The target is a MORN repeat-containing protein from the bacterium Cryobacterium, and the sequence shown may be only one domain of it. The binder is an antibody Fv, a heavy and a light variable domain. Every structure and every outcome described here is computed, not measured, so whether any of these designs really binds is unknown.

Target sequence: MPQLNDDHRPGGEHTERYADGGIKATGHRVNGELEGYWEWFRKDGSKMRSGYFSHSVQVGEWITYNRSSEPHKTTQLKPPPATG

Starting binder sequence: VH: EVQLQESGPSLVKPSQTLSLTCSVTGDDVESDEWSWIRKFPGNKLEYMGYIILEGNTGYHPSLKSRISITRDTSKNQHYLQLSSVTTEDTATYYCANNGFDYWGEGTLVTVSA VL: DIVLTQSPATLSVTPGDSVSLSCRASQSISKLLHWYQQKSHESPRLLIKYASTRASGIPSRFSGSGSGTDFTLSINSVETEDFGMYFCQQGSSEIYTFGGGTKLEIK

Folding the sequences together gives this model.
């Protein structure tokens, strides 16, 4: 069974906050890099942008939201070519 | 409530740089993402470009060599600069947030000798 | 790159008429199409989002339909405050594009 303490777990949930304490961004990091699904919020709490990372590179579906937290723009980003 | 107001010169001579300011009230400029749009005589709308959270920008390909969008968090403003203007740049210029929830009132800029 | 073609360019109607406005995309944009109204001397106002969902406060006489490349805005029983410009806008590319507009005017 792998160890579950912070020294040995890859990544964890990260929350960035505005100065007033509201959530600005949330998602996961693996070995310091952005990984998986991330969300960004405006100060009013509405969703602003969401998307996926692989090793801090934007990949997959990226969505810009209006202030009702509804999709306004959706784009698909391909991962960069692998470096060989 | 978020309010946006464009300001700048109403008349610009050809070959000069058009500089416009969008003042944001009711929110911090760094807590949303912002766009510039213009409406030509004849009612055609053109999305000019955007600035996002960390200052990265994206521009309409036809404008890329002459457009700049920037922001100043201390003044709570974002800006449009469009260089080497011609009479074809005569338009009403709007700022908006990227979700297009809020638009400024628009400012007419005439490019004329 | 994504061109939106609106037709007709002008609709002349009497209040009470029902109308349909067309927007056609040069490639599939799924349902990532929004409709705006703009009256003289005003900023654009969102009417329909995501092809068919009315924005908050928009009367039920406005409706949208379509997916892929063909989209329609319908106005049942046009009212005098409805005259003005109507634009479609796509959200499927990094740089938004707008259609050329349809002018709804009194006959």
């Amino acid at each position: 069974m792998p160890q579950l303490n912070d020294d040995h777990r890859p990544g964890g949930e990260h929350t960035e906050r505005y100065a007033d304490g509201g959530i600005k961004a949330t998602g996961h990091r693996v070995n310091g890099e952005l990984e998986g699904y991330w969300e960004w919020f405006r100060k009013d709490g509405s969703k602003m942008r969401s998307g996926y990372f692989s090793h801090s590179v934007q990949v997959g579906e990226w969505i810009t939201y209006n202030r009702s937290s509804e999709p306004h723009k959706t784009t698909q980003l391909k991962p960069p070519p692998a470096t060989g | 409530e978020v309010q946006l107001q464009e300001s700048g010169p109403s008349l610009v001579k050809p070959s000069q740089t058009l500089s416009l300011t969008c003042s944001v009230t009711g929110d911090d400029v760094e807590s949303d993402e912002w766009s510039w749009i213009r409406k030509f005589p004849g009612n055609k709308l053109e999305y000019m470009g955007y600035i996002i959270l960390e200052g990265n920008t994206g521009y309409h390909p036809s404008l890329k060599s002459r457009i700049s969008i920037t922001r100043d968090t201390s003044k709570n403003q974002h800006y449009l600069q469009l260089s080497s203007v011609t009479t074809e740049d005569t338009a009403t210029y709007y700022c908006a947030n990227n979700g297009f929830d809020y638009w400024g009132e628009g400012t007419l800029v005439t490019v004329s000798a | 790159d994504i061109v939106l073609t609106q037709s007709p360019a002008t609709l002349s109607v009497t209040p009470g008429d029902s109308v349909s406005l067309s927007c056609r995309a040069s490639q599939s944009i799924s349902k990532l199409l929004h409709w705006y109204q703009q009256k003289s001397h005003e900023s654009p106002r969102l009417l329909i989002k995501y092809a068919s969902t009315r924005a908050s406060g928009i009367p039920s006489r406005f409706s949208g339909s379509g997916s892929g490349t063909d989209f329609t805005l319908s106005i049942n029983s046009v009212e005098t405050e409805d005259f003005g410009m109507y634009f479609c806008q796509q959200g499927s590319s990094e740089i938004y594009t707008f259609g050329g507009g349809t002018k709804l005017e009194i006959k």

Binder residues carry the prefix H: or L: for their chain, and target residues are called the target's. Numbering simply runs along each chain as shown, not by an antibody scheme.

The site combines strands and loops, and much of it is positively charged. The target's Lys24, Met48, Arg49, His72, Lys73 and Thr74 lie in strands, while Arg42, Lys43, Asn66, Arg67 and Glu70 lie in loops. In the starting model, the acids of CDR-H1 face this positive charge: H:Asp27 and H:Asp32 pair with Arg67, H:Asp28 with Lys43, and H:Glu33 with Arg49. The light chain lies along His72, Lys73 and Thr74, and L:Lys49 pairs with Glu70. This start is the first working design, and each mutant is compared with the working design of its moment.

## Trial 1: H:D101G + L:Y50V + L:E94R

H:Asp101, in CDR-H3, lies against the target's Asn66 and Arg67 and hydrogen-bonds to the backbone of Arg67. L:Tyr50, in CDR-L2, only grazes Pro71. L:Glu94, in CDR-L3, uses its own backbone to hydrogen-bond to Lys73.

Checked in silico, the trio looks like a binder downgrade, and the working design stays as it is. H:Gly101 has no lasting contact with the target, L:Val50 still grazes Pro71, and L:Arg94 keeps the backbone bond. Elsewhere, H:Glu33 loses its salt bridge with Arg49. Placing a positive side chain near Lys73 may contribute, but the three substitutions cannot be separated.

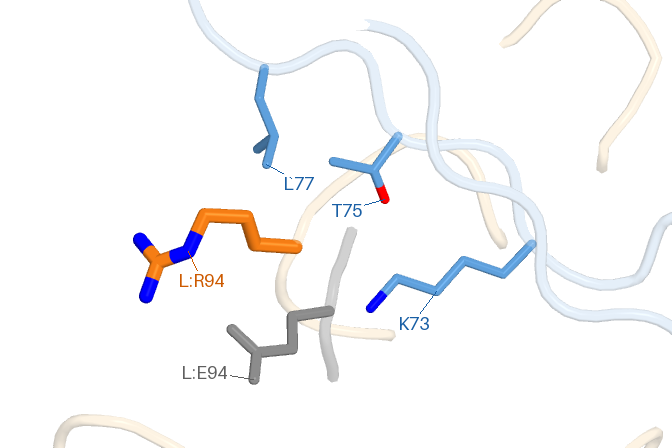
Close-up of L:E94R, with the old side chain in gray, the new one in orange and the target's Lys73, Thr75 and Leu77 in blue. Each close-up shows one of several predicted models, with close polar atoms joined by dashes; the discussion ignores those that don't recur across predictions.

## Trial 2: H:D28G + H:L53V + H:Y102R

H:Asp28, in CDR-H1, forms a salt bridge with the target's Lys43. H:Leu53, in CDR-H2, rests on Lys24 and Met48. H:Tyr102, in CDR-H3, lies against Arg67.

Placed in the working design, the trio is predicted to shift binding very unfavorably, so it is dropped. The model finds no arrangement it can trust, which leaves no new contacts to read. Glycine cannot pair with Lys43, and arginine brings positive charge towards Arg67. Either could hurt, though the trial cannot say which matters.

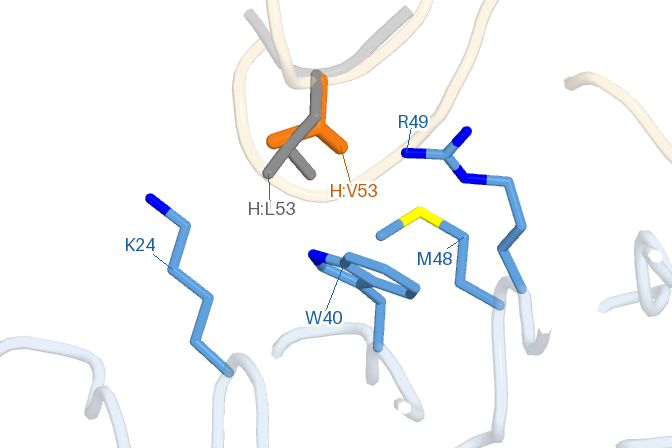
Close-up of H:L53V, with the target's Lys24, Trp40, Met48 and Arg49.

## Trial 3: H:G99L

H:Gly99, in CDR-H3, has no side chain and only brushes the target's Arg42, Tyr65, Asn66 and His72.

When leucine is introduced here, predicted binding to the target declines, and the working design is kept. H:Leu99 does make more contact, lying against Asn66, Arg67 and His72. Meanwhile H:Asp32 moves off Arg42, H:Glu33 off Met48 and H:Leu53 off Lys24. The likely reason is size: the added bulk seems to cost the neighboring residues more than it earns.

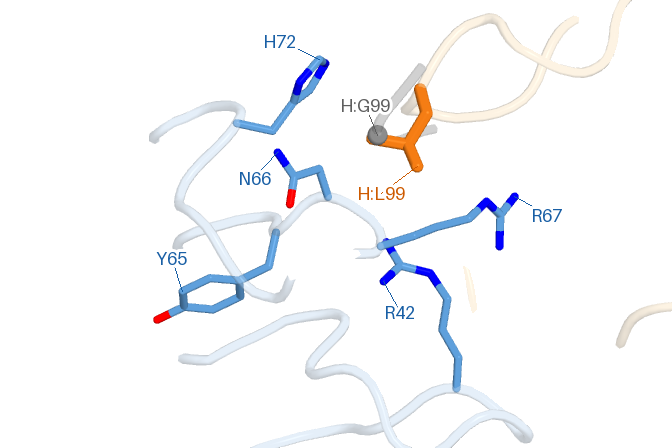
Close-up of H:G99L, with the target's Arg42, Tyr65, Asn66, Arg67 and His72.

## Trial 4: L:G91Y

L:Gly91, in CDR-L3, is joined to the target's Thr74 by a hydrogen bond between the two backbones.

With tyrosine here, the binder's predicted hold on the target loosens greatly, and the mutant is set aside. No reliable pose emerges, so the fate of the backbone bond is unknown. A large side chain probably does not fit where the two backbones run this close.

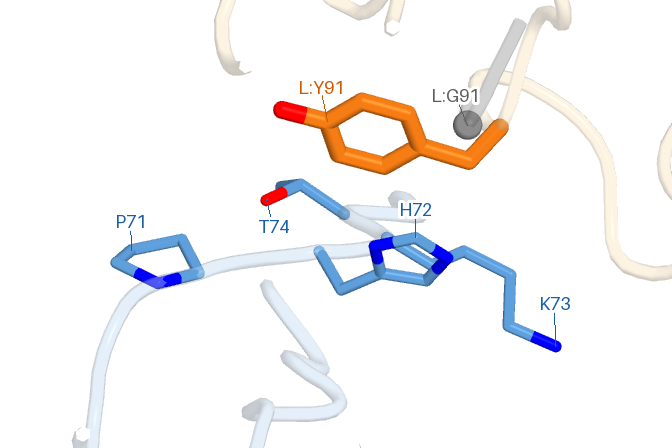
L:G91Y laid onto the earlier design's pose, with the target's Pro71, His72, Lys73 and Thr74.

## Trial 5: L:E94W

L:Glu94 still makes its backbone hydrogen bond to the target's Lys73, with an acidic side chain close to a basic residue.

Owing to the tryptophan, the complex is predicted to weaken severely, and the substitution is not kept. Again the model offers no dependable pose. Tryptophan is bulky and uncharged, so it removes a negative charge from a positive neighborhood; size, charge or both may be at fault.

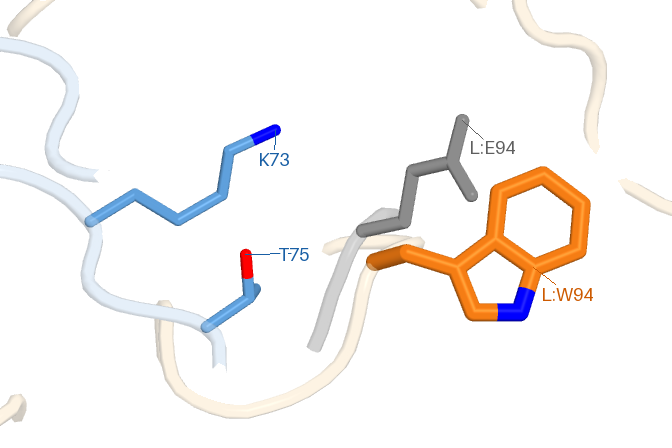
L:E94W laid onto the earlier design's pose, with the target's Lys73 and Thr75.

## Trial 6: L:L32E

L:Leu32, in CDR-L1, rests its greasy side chain on the target's Thr74.

Checked in silico, glutamate here looks like a severe binder downgrade, and the leucine stays. The mutant has no trustworthy pose, so its contacts cannot be described. A plausible reason is that a charged side chain is poorly suited to a spot where a nonpolar one was lying against the target.

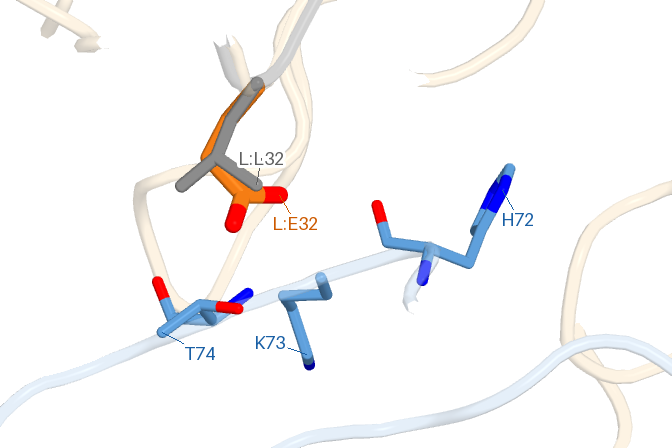
L:L32E laid onto the earlier design's pose, with the target's His72, Lys73 and Thr74.

## Trial 7: H:L53F

H:Leu53 rests on the target's Lys24 and Met48, giving CDR-H2 a nonpolar foothold.

Phenylalanine, when placed in the working design, leaves predicted binding about where it was, so leucine is retained. H:Phe53 keeps both contacts and adds Trp40. Both side chains are nonpolar, which probably explains why they are interchangeable here; the additional aromatic contact brings no clear gain.

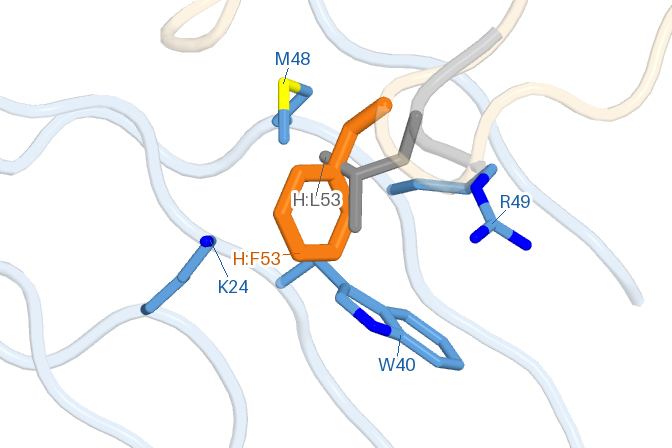
Close-up of H:L53F, with the target's Lys24, Trp40, Met48 and Arg49.

## Trial 8: L:Y50R

L:Tyr50, in CDR-L2, does little in the working design beyond grazing the target's Pro71. The acidic Glu70 is next to that proline.

When arginine is introduced here, predicted binding to the target improves, and the mutant becomes the new working design. L:Arg50 lies against Glu70 and forms a salt bridge with it, alongside the one from L:Lys49. In the heavy chain, H:Glu33 now pairs with Lys73, while H:Glu54 comes near Glu16, an unhelpful meeting of like charges. The new pairing of opposite charges is the likeliest source of the gain.

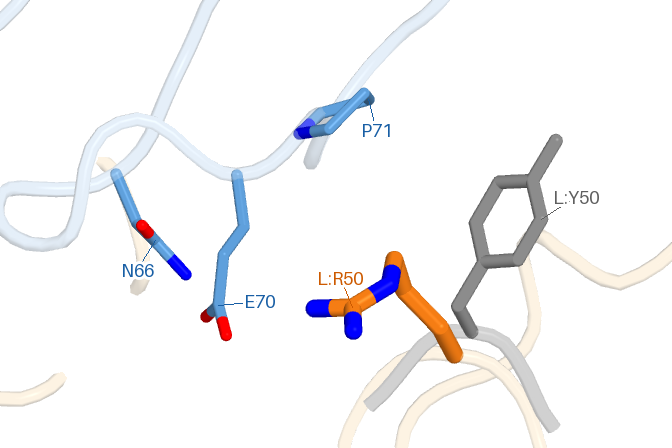
Close-up of L:Y50R, with the target's Asn66, Glu70 and Pro71.

## Trial 9: H:D32N

H:Asp32, in CDR-H1, lies against the target's Arg42 and forms salt bridges with both Arg42 and Arg67.

With asparagine, the binder's predicted hold on the target is essentially unchanged, and the working design keeps its aspartate. H:Asn32 gives up both salt bridges but hydrogen-bonds to Arg42. H:Asn98 also bonds to Arg42, and L:Glu94 gains a salt bridge with Arg49. These polar contacts may offset the lost charge.

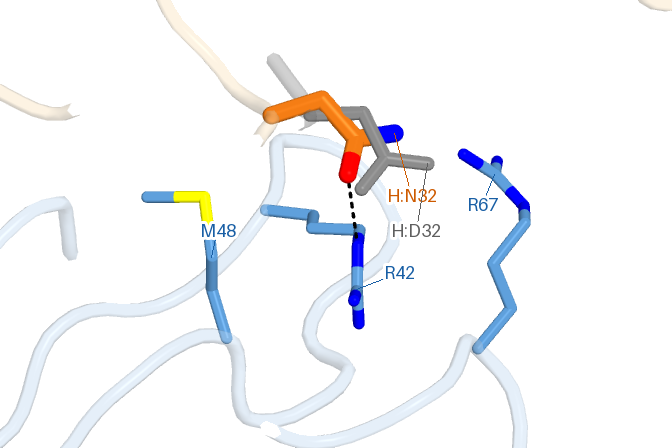
Close-up of H:D32N, with the target's Arg42, Met48 and Arg67.

## Trial 10: H:G99F

H:Gly99 now only skims the target's Asn66 and His72.

Owing to phenylalanine at this position, the complex is predicted to weaken greatly, and the glycine remains. The new ring touches plenty: Arg42, Tyr65, Asn66, Arg67 and His72. But H:Glu33 loses its salt bridge with Lys73, and H:Asn98 its hydrogen bond to the backbone of Tyr65. As with leucine, the added bulk seems to displace useful polar contacts nearby.

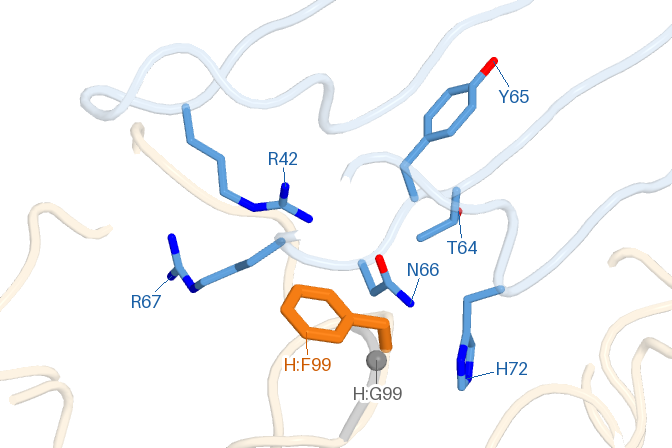
Close-up of H:G99F, the old binder laid onto the new pose, with the target's Arg42, Thr64, Tyr65, Asn66, Arg67 and His72.

## Trial 11: H:F100L + H:Y102E + L:G91S

H:Phe100, in CDR-H3, lies against the target's His72. H:Tyr102 just reaches Arg67. L:Gly91 holds its backbone-to-backbone hydrogen bond with Thr74.

Checked in silico, the trio looks like a severe binder downgrade, and none of it is carried forward. The model has no confident placement for the mutant, so there are no contacts to explain the result. Serine is far smaller than tyrosine but still adds a side chain at L:91; whether that matters here cannot be separated from the two heavy-chain changes.

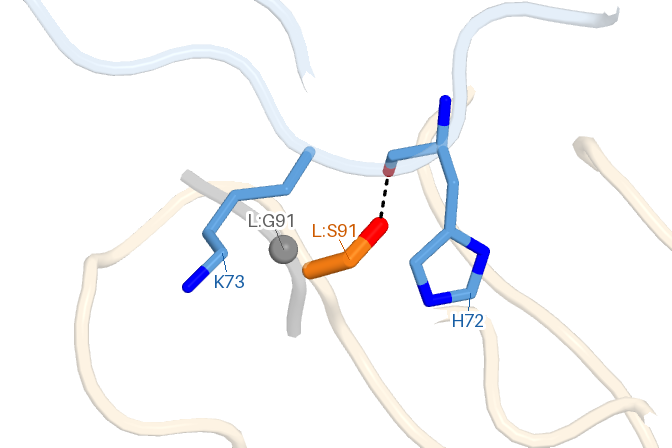
Close-up of L:G91S, with the target's His72 and Lys73.

## Trial 12: H:D101T

H:Asp101 held Asn66 and Arg67 in the starting model, but in the present working design it merely grazes the target's Arg67.

Threonine, when placed in the working design, leaves predicted binding much as it was, and the aspartate stays. H:Thr101 has no lasting contact with the target. The simplest reading is that little was lost because the aspartate was contributing little.

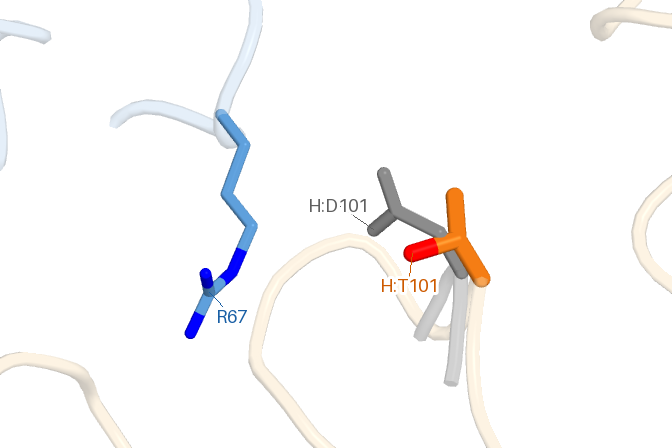
Close-up of H:D101T, with the target's Arg67.

## Trial 13: L:S92N

L:Ser92, in CDR-L3, lightly touches the target's Thr74.

When asparagine is introduced, predicted binding to the target improves, and this mutant becomes the working design. L:Asn92 hydrogen-bonds to Thr74. Around it, L:Ser93 gains a backbone-to-backbone bond with Thr74, L:Glu94 a backbone bond to Thr75, and L:Leu32 comes to rest on His72. Asparagine's longer polar side chain may help it engage the threonine, with the whole loop sitting closer to the strand.

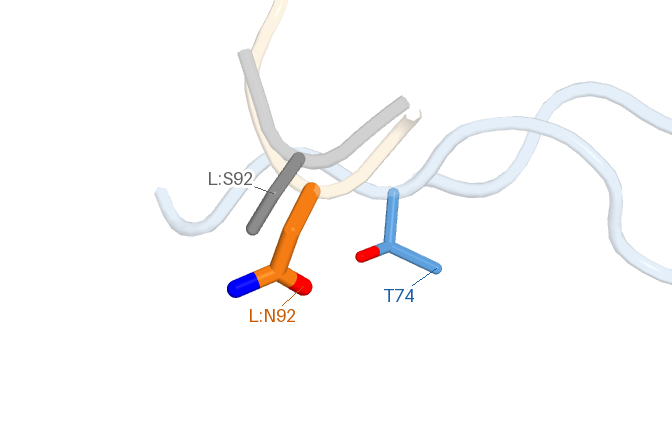
Close-up of L:S92N, with the target's Thr74.

## Trial 14: H:N98E + H:F100D + L:S30R

H:Asn98, in CDR-H3, rests on the target's Thr64 and hydrogen-bonds to the backbone of Tyr65. H:Phe100 lies against His72. L:Ser30, in CDR-L1, has no lasting contact.

With these three, the binder's predicted hold on the target tightens, and all are carried forward. H:Asp100 forms a salt bridge with Arg67 and hydrogen-bonds to its backbone. L:Arg30 pairs with Glu61 and hydrogen-bonds to Thr74. H:Glu98, by contrast, only brushes His72. Two new pairs of opposite charges plausibly explain the gain, but the trial does not show how much each substitution contributes.

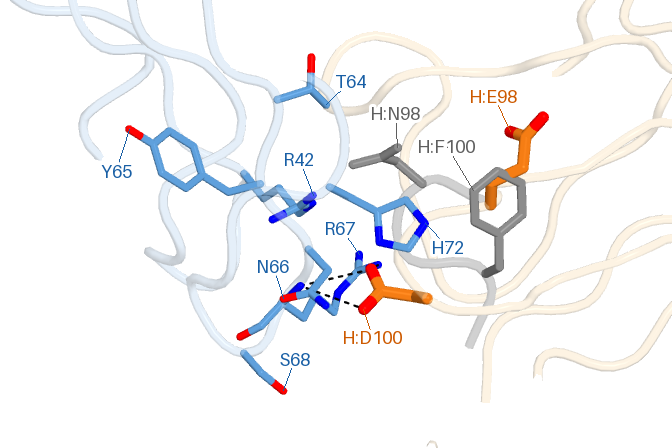
Close-up of H:N98E and H:F100D, with the target's Arg42, Thr64, Tyr65, Asn66, Arg67, Ser68 and His72.

## Trial 15: L:S93N

L:Ser93, in CDR-L3, meets the target's Thr74 through a hydrogen bond between backbones.

Owing to asparagine here, the complex is predicted to stay about as strong as before, so the serine is kept. The backbone bond survives, while H:Glu33 loses its contact with Thr64. Since the main interaction does not depend on the side chain, a modest polar swap would be expected to matter little.

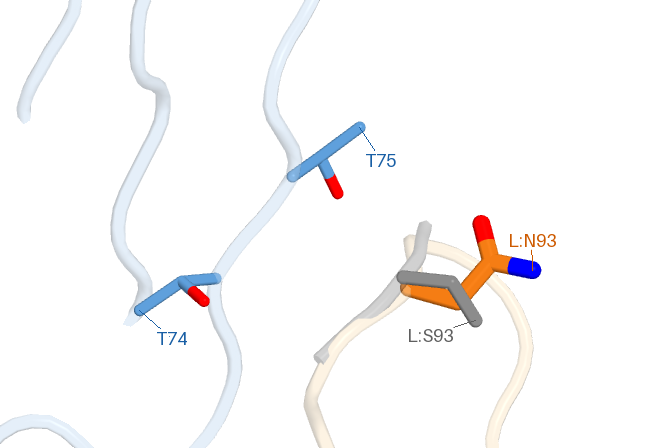
Close-up of L:S93N, with the target's Thr74 and Thr75.

## Trial 16: H:D28Q + H:L53V + H:D100Q

H:Asp28 pairs with the target's Lys43. H:Leu53 rests on Trp40, Met48 and Arg49. H:Asp100 holds Arg67 by a salt bridge and by a hydrogen bond to its backbone.

Checked in silico, the trio looks like a wash, and the working design stands. H:Gln28 still touches Lys43 but without a salt bridge, H:Val53 keeps only Met48, and H:Gln100 turns to His72, with a hydrogen bond. H:Glu33 trades Lys73 for Arg49, and H:Glu54 bonds to Trp40. These replacements may compensate for the lost charge pairs, though the separate effects remain hidden.

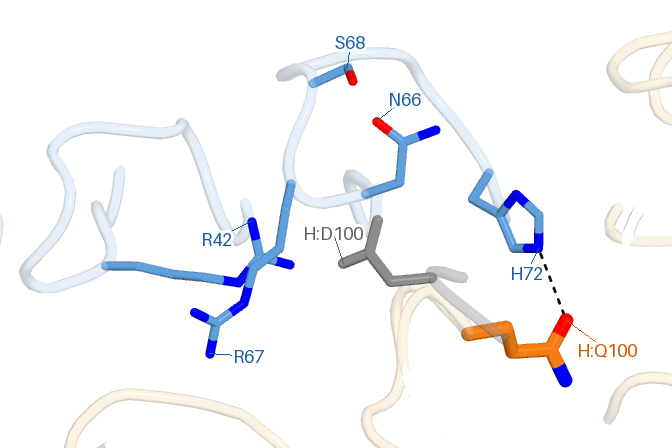
Close-up of H:D100Q, with the target's Arg42, Asn66, Arg67, Ser68 and His72.

## Trial 17: L:N92S

L:Asn92 no longer shows its earlier hydrogen bond in the working design; it only grazes the target's Thr74.

Serine, when placed in the working design, leaves predicted binding about where it was, and the asparagine stays. L:Ser92 skims Thr74 and Thr75. L:Arg30 loses its salt bridge with Glu61, and L:Leu32 shifts from His72 to Thr74. With so little contact from the asparagine, there was probably little to lose at this position; why the lost salt bridge costs nothing visible is unclear.

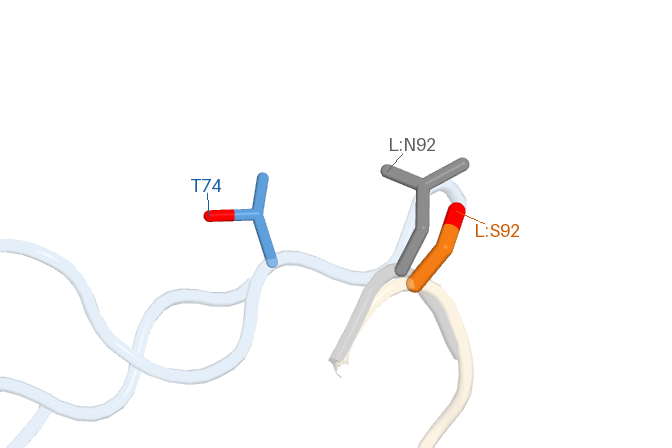
Close-up of L:N92S, with the target's Thr74.

## The final design and what this target wants

The best design is the mutant adopted in Trial 14. It carries L:Y50R, L:S92N, H:N98E, H:F100D and L:S30R, and is predicted to bind far better than the start.

Final binder sequence: VH: EVQLQESGPSLVKPSQTLSLTCSVTGDDVESDEWSWIRKFPGNKLEYMGYIILEGNTGYHPSLKSRISITRDTSKNQHYLQLSSVTTEDTATYYCANEGDDYWGEGTLVTVSA VL: DIVLTQSPATLSVTPGDSVSLSCRASQSIRKLLHWYQQKSHESPRLLIKRASTRASGIPSRFSGSGSGTDFTLSINSVETEDFGMYFCQQGNSEIYTFGGGTKLEIK

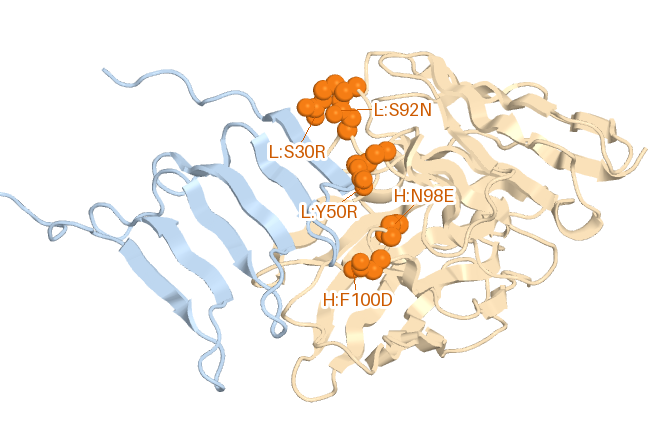
The whole final complex, with the target in pale blue, the binder in pale orange and the side chains that differ from the start as orange spheres.

The predictions favor matching charge to charge. The target's Lys43, Arg42, Arg67, Arg49 and Lys73 suit acids at H:27, H:28, H:32, H:33 and L:94, and H:Asp100 joins them at Arg67. No single pair is shown to be essential: H:D32N holds level, as does the trio that removes the acids at H:28 and H:100. The target's acids want the reverse. Arginine at L:50, facing Glu70, is the clearest single gain, while arginine at L:30, facing Glu61, helps only as part of a trio.

Between the charges, the site favors nonpolar side chains at H:53, near Trp40 and Met48, and at L:32, near His72 and Thr74. Leucine and phenylalanine do equally well at H:53; valine appears only in mixed trios, one failing and one holding level. Glutamate at L:32 is predicted to be very harmful.

Where the backbones run close, small is safer. Keep glycine at H:99, where leucine hurts and phenylalanine hurts more, and at L:91, where tyrosine fails badly and serine is untested alone. Avoid tryptophan at L:94; arginine there was seen only in a losing trio. H:101 and L:93 tolerate modest polar changes. Asparagine at L:92 helped when introduced, yet reverting it later cost nothing visible, so its value seems to depend on its surroundings. H:102 remains unresolved, since both of its replacements came in failing trios.

The broader lesson is that more contact is not the same as better predicted binding: a side chain has to suit its neighbors as well as the surface it touches.